# Reshaping a minibinder for a Vibrio tyrosine recombinase

The target is a tyrosine-type recombinase/integrase from Vibrio, possibly a single domain of it.

Target sequence: MKYIKFSNQPILESVVSEEALRKIPSLLKERHGRQMQNVWKFGIITGLRLNDMLGIKLEDISGDKLFVKSSKKRTTQRHEIFLPPEAKEIINSIKKEHPDSEYLFQSYPRWYKANKSLIKQSVDFAFKDVGKILNVPLTTHMMRQIHIINSLKTYTSSELAEALSSSYYVSKYSYLR

Starting minibinder: MSEEERQLARVREKMKRKYLAKLDGEPPDEDDPLTEAELQAIKNLPKENIREFRNMILEEVEQ

Predicted structure:
């Protein structure tokens, strides 16, 4: 049987060193606070698009599952994403620090209370700032890229076939440390 | 381009579409399931082709 062939160009590995990647979480916390560090970590763990991640409400999380509303017109059906222990630890930490929040990543402006999520531009600014410090072109898309690298790193071909056939997203997580 | 090459190209695009949909938490596409022949082709991928699939997905999400 012939093999299926794909592109050979690994974009992320040619741009950012593993050493730089390891420094990002602590610099985000130091310069932009724990919430921004948690955006980075949660994005890598889940692989969600940033805008979908920023739209997560705490009511959409139940146990080890996150219920995602489809952006497509596929009725009212929600999809579920499994939350590994590391994601659940982040969620629990946020709930303890901000027990009144509606959003997992809620905006906390100094001058008024708002029930609004953190906006994309704030995350873009923080990532650009840390990228300048590390001399790397850090973008918010990289969380999803790192998730894909970690997720597909250890699949066998049979596991990939099963993942593509199943109704639910299940990743073989290999977290970059 | 041969019919075999066209069929392999179709399998590659179907794999990409299904993976991205799952990554985004989108509903399963029950109208275009993987056929038995397509499943067998995927199950026979060597490890290096999984790396190449990763790279194809990475290129797509960079857009």

The effect of each swap was inferred from modelling, so structures and outcomes alike were computed rather than measured.

## The third helix and the Arg12 region

The first candidate, Ile57Val, ranked about the same as the starting design and was not kept. Position 57, in the binder's third helix, rested against target Ile148. Valine is one methyl group shorter but still reached it.

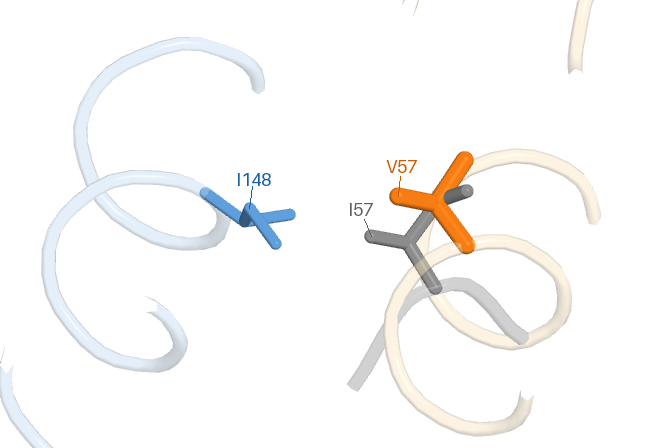
Ile57Val beside target Ile148, with the old side chain in gray, the new one in orange and the target in blue. Here and below, any dashes link polar atoms that lie close in one sampled model; the text follows the consensus of the predictions, so the two can differ.

Arg12Phe+Pro46Val+Arg54Met ranked far worse, and the binder could no longer be placed reliably. Its Arg12, in the first helix, had lain against target Ile4 and Phe6 and hydrogen-bonded to the Lys5 backbone. Loop residue Pro46 had touched target Tyr3, while Arg54, in the third helix, had formed a salt bridge with target Glu13 and met Ile149 and Leu152. Greasy replacements cannot supply those polar bonds, a plausible cause, though no single swap was isolated.

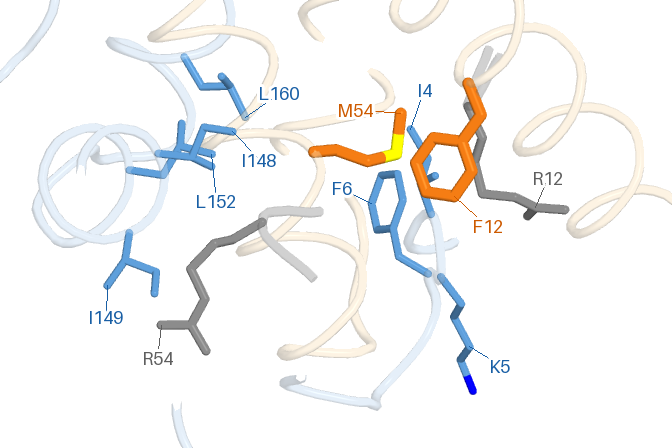
Arg12Phe and Arg54Met laid onto the earlier pose, near target Ile4, Lys5, Phe6, Ile149 and Leu152.

## The second helix and its surroundings

Lys43Arg+Asn44Ser+Glu62Ala was predicted to stabilize the complex and became the running best. In the binder's second helix, Lys43 had touched target Ala161 and made a backbone hydrogen bond to Ser157; arginine instead formed a salt bridge with target Glu162. Binder Asn44 and Glu62 had only grazed the target, and their smaller replacements added no contacts. The bridge may have helped, but the credit belongs to the whole set.

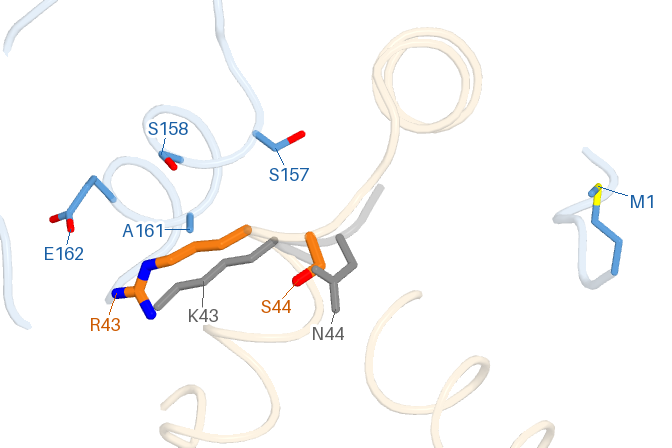
Lys43Arg and Asn44Ser near target Ser157, Ser158, Ala161 and Glu162.

Predicted affinity increased with Ala9Met+Ala41Ile+Ile57Val, and all three swaps were carried forward. Neither Met9 in the first helix nor Ile41 in the second held a steady target contact, and Val57 stayed against target Ile148. Binder Leu23 picked up target Gly47, while the Arg43 salt bridge disappeared, so that bridge was evidently dispensable. The contacts do not explain this gain.

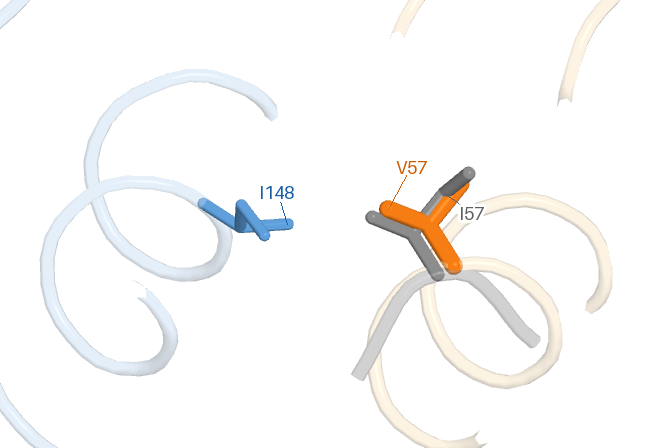
Ile57Val next to target Ile148.

## Tyr19 and the end of the first helix

Tyr19Met+Phe53Leu+Glu59Asn ranked far below the running best. Binder Tyr19 had spanned target Ile148, Leu152 and Leu164, whereas methionine kept only Leu164. In the third helix, Phe53 had covered target Leu152 and Leu160, but leucine merely brushed Leu160. Position 59 made no steady contact either way. Removing both rings probably left this hydrophobic patch poorly filled.

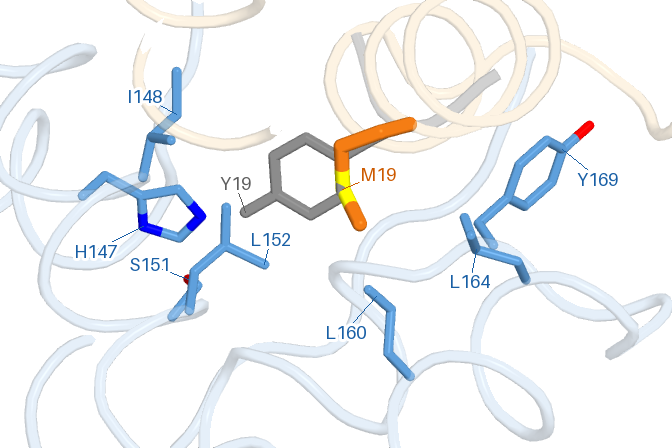
Tyr19Met among target Ile148, Leu152, Leu160 and Leu164.

Tyr19Phe+Leu45Arg+Val61Leu was predicted to be strongly deleterious, leaving no dependable binding pose. Phenylalanine kept the ring at 19 but lacked the hydroxyl. Binder Leu45, in a loop, had made a backbone hydrogen bond to target Ser157, and Val61, late in the third helix, had sat against target Arg144 and Ile148. The added charge or bulk could have been responsible, so this did not prove the hydroxyl essential.

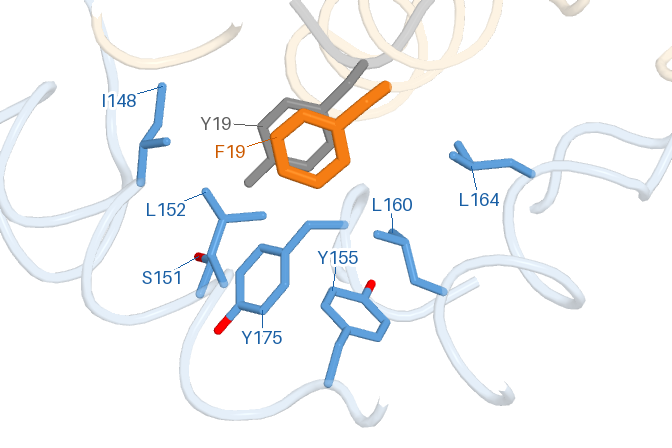
Tyr19Phe near target Ile148, Ser151, Leu152 and Leu164.

Asp24Asn+Gly25Gln+Pro46Gly was predicted to be neutral, and the running best stayed. Binder Asp24, ending the first helix, had formed salt bridges with target Arg49 and Arg144; uncharged asparagine hydrogen-bonded to both. In the following loop, Gln25 settled against target His79 and Ile81 and made a backbone hydrogen bond to His79, where glycine had hardly made contact. Position 46 had no steady partner before or after. The new contacts may have offset the lost charge pairing.

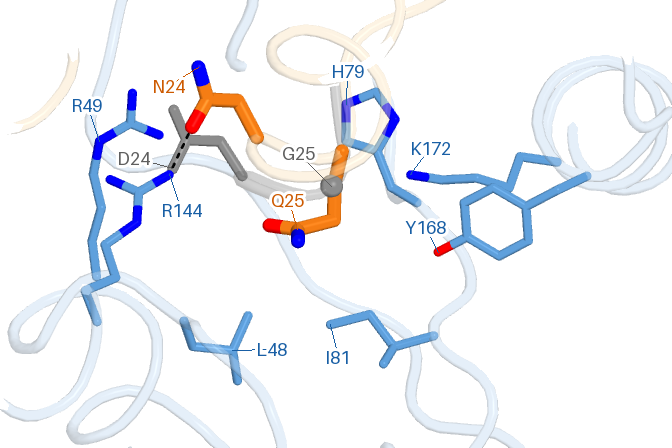
Asp24Asn and Gly25Gln with target Arg49, His79, Ile81 and Arg144.

With Tyr19Leu+Leu23His+Ile50Ala, predicted affinity decreased sharply and the binder's placement became uncertain. Besides losing the ring at 19, it traded Leu23, which had nestled against target Gly47, Arg144 and Ile148, for a more polar histidine. Alanine also shortened the third-helix side chain that had met target Ser157. Together these swaps likely stripped away too much nonpolar packing.

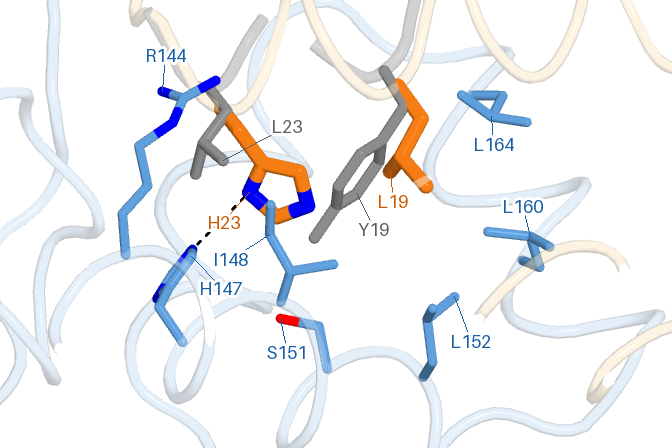
Leu23His and Tyr19Leu near target Arg144, Ile148, Leu152 and Leu164.

## Glu48 and the contacts around target Ala161

Glu48Ala left the ranking essentially unchanged and was set aside. Neither side chain, near the start of the binder's third helix, steadily touched the target, which suggests the glutamate contributed little.

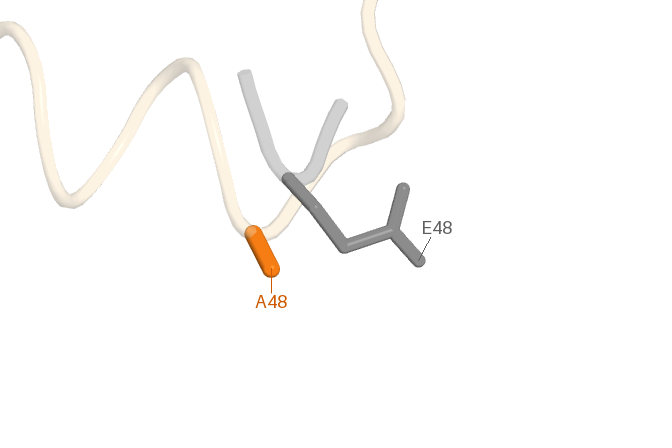
Glu48Ala, with no target residue close enough to be drawn.

Asp24Tyr+Ile42Tyr+Phe53Val was predicted to destabilize the complex severely, and no trustworthy pose emerged. One tyrosine replaced the acid paired with target Arg49 and Arg144. The other put a large ring where binder Ile42, in the second helix, had met target Ala161. Valine shrank the side chain covering target Leu152 and Leu160. Lost charge, crowding and an unfilled space were all possible causes.

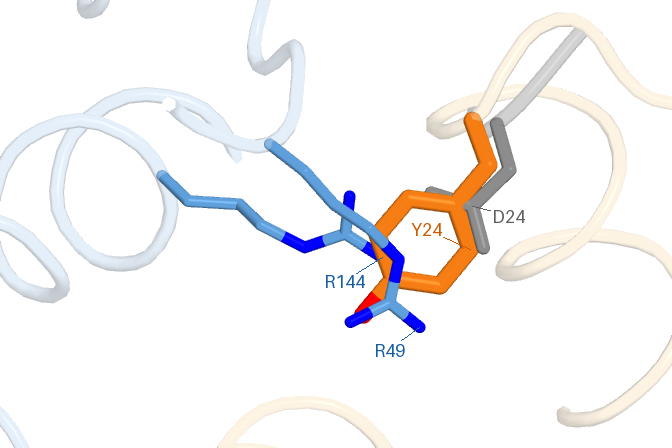
Asp24Tyr laid onto the earlier pose, beside target Arg49 and Arg144.

Pro27His+Ile42Gln+Arg43Ala also ranked much worse. Loop residue Pro27 had rested on target His79, which histidine only skimmed. Gln42 still reached target Ala161, and position 43 remained peripheral. However, binder Leu34 lost target Leu164 and binder Leu39 lost Ala161. Giving up a rigid proline and a nonpolar isoleucine may have loosened this stretch.

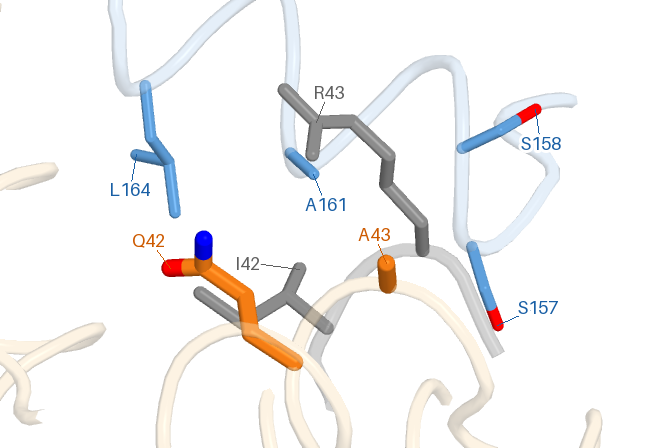
Ile42Gln and Arg43Ala near target Ser157, Ser158, Ala161 and Leu164.

## Target Ile148 and the target's N-terminal segment

Val57Ile was predicted to boost binding and became the running best, restoring the original residue. Both side chains touched target Ile148, but the binder shifted elsewhere. Its Glu4 gained a salt bridge with target Lys2, and its Leu8 and Val11 met target Ile4, while Met15, Tyr19 and Leu23 each gave up some packing. Since isoleucine and valine had tied in the starting design, the advantage seemed to depend on the other swaps.

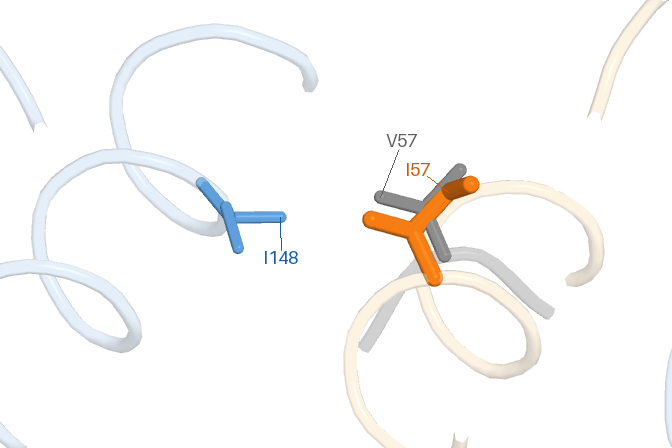
Val57Ile against target Ile148.

Glu48Lys was predicted to diminish binding greatly. The glutamate had only brushed target Tyr3, and lysine found no steady partner. Yet binder Glu4 and Ile41 lost target Lys2, and binder Val11 lost target Ile4. Alanine had been tolerated here earlier, so the added positive charge was the likelier problem, perhaps through repulsion from target Lys2 and Lys5.

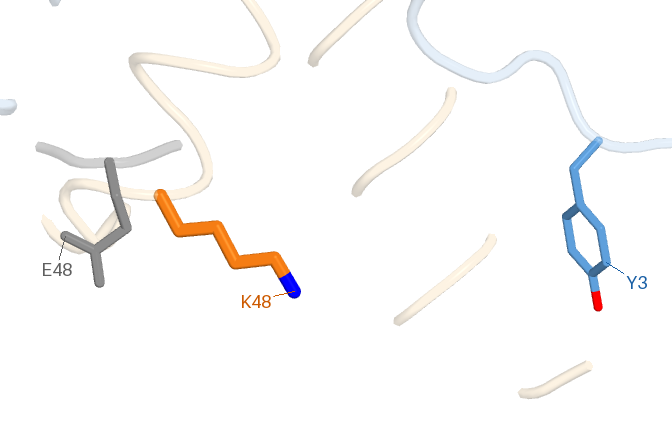
Glu48Lys near target Tyr3.

## Phe53, Asp24 and Arg12

Leu23Gly+Phe53Ile+Asn55Glu ranked far worse, without a credible docked arrangement. Glycine removed the side chain lying against target Arg144 and Ile148, and it tends to weaken helices. Isoleucine replaced the ring spanning target Phe6, Leu152 and Leu160. Binder Asn55, in the third helix, had hydrogen-bonded to the backbone of target Gln9, Pro10 and Leu12, and glutamate lacks its hydrogen-bond donor. Any of these could have mattered.

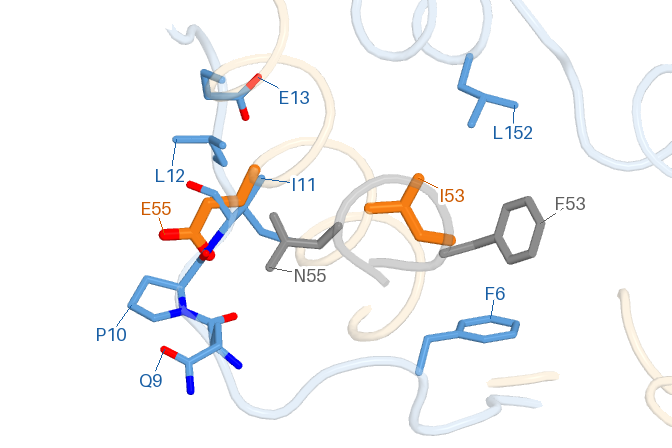
Asn55Glu and Phe53Ile laid onto the earlier pose, near target Phe6, Gln9, Pro10, Leu12 and Leu152.

Predicted affinity decreased for Asp24Asn+Pro27Ser+Phe53Leu. Binder Asn24 again exchanged salt bridges for hydrogen bonds to target Arg49 and Arg144, and position 27 remained marginal. Leu53 lost target Phe6 and Leu152 and scarcely reached Leu160, while the first helix shed contacts with target Lys2 and Ile4. Asp24Asn had appeared in a neutral candidate, making the missing ring a reasonable but unproven suspect.

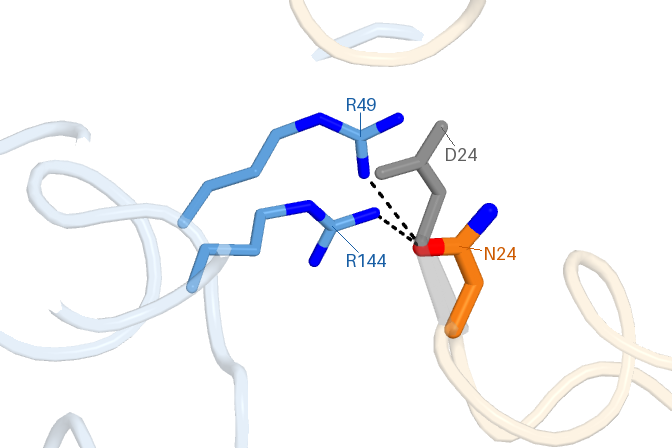
Asp24Asn facing target Arg49 and Arg144.

Arg12Asp alone was predicted to be highly deleterious, and the binder lacked a reliable pose. Arginine had stretched along target Ile4 and Phe6 and hydrogen-bonded to the backbone of Lys5 and Phe6. Short, acidic aspartate probably could neither cover that surface nor donate those bonds. Phenylalanine, tried here in an earlier combination, also lacks a side-chain donor.

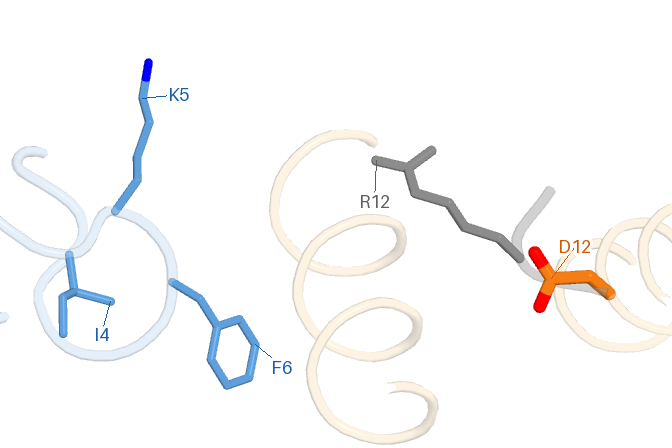
Arg12Asp beside target Ile4, Lys5 and Phe6.

## The whole interface

The overall best was the Val57Ile candidate, which differed from the start by Ala9Met+Ala41Ile+Lys43Arg+Asn44Ser+Glu62Ala. It ranked far better than the starting design, with a confidently predicted interface.

Final sequence: MSEEERQLMRVREKMKRKYLAKLDGEPPDEDDPLTEAELQIIRSLPKENIREFRNMILEEVAQ

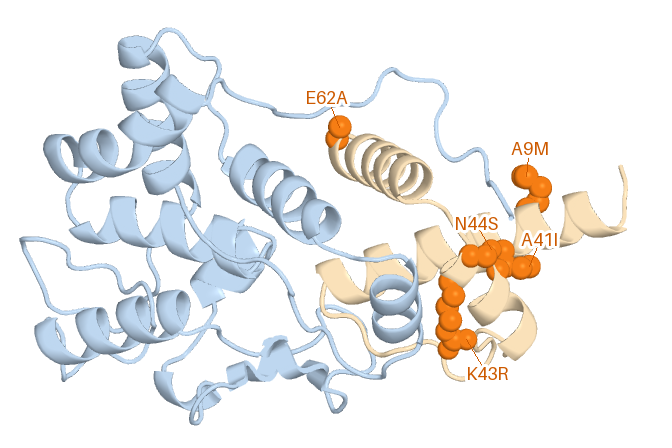
The final complex, with the target in pale blue, the binder in pale orange and side chains differing from the start as orange spheres.

The predictions favored broad nonpolar coverage of target Phe6, Ile148, Leu152, Leu160 and Leu164, supplied by binder Tyr19 and Phe53 together with Met15, Leu23, Ile57 and Leu58. Every candidate that altered Tyr19, Leu23, Ile42 or Phe53 ranked worse, although those swaps always came in combinations.

Around that core, the predictions favored a long hydrogen-bond donor at binder position 12, with arginine supported by a single swap. Evidence was less direct for Arg54 opposite target Glu13, Asn55 along the target backbone, and an acid or amide at 24 facing target Arg49 and Arg144. They argued against aspartate at 12, lysine at 48 and, more tentatively, shrinking the aromatic side chains that filled the hydrophobic patch.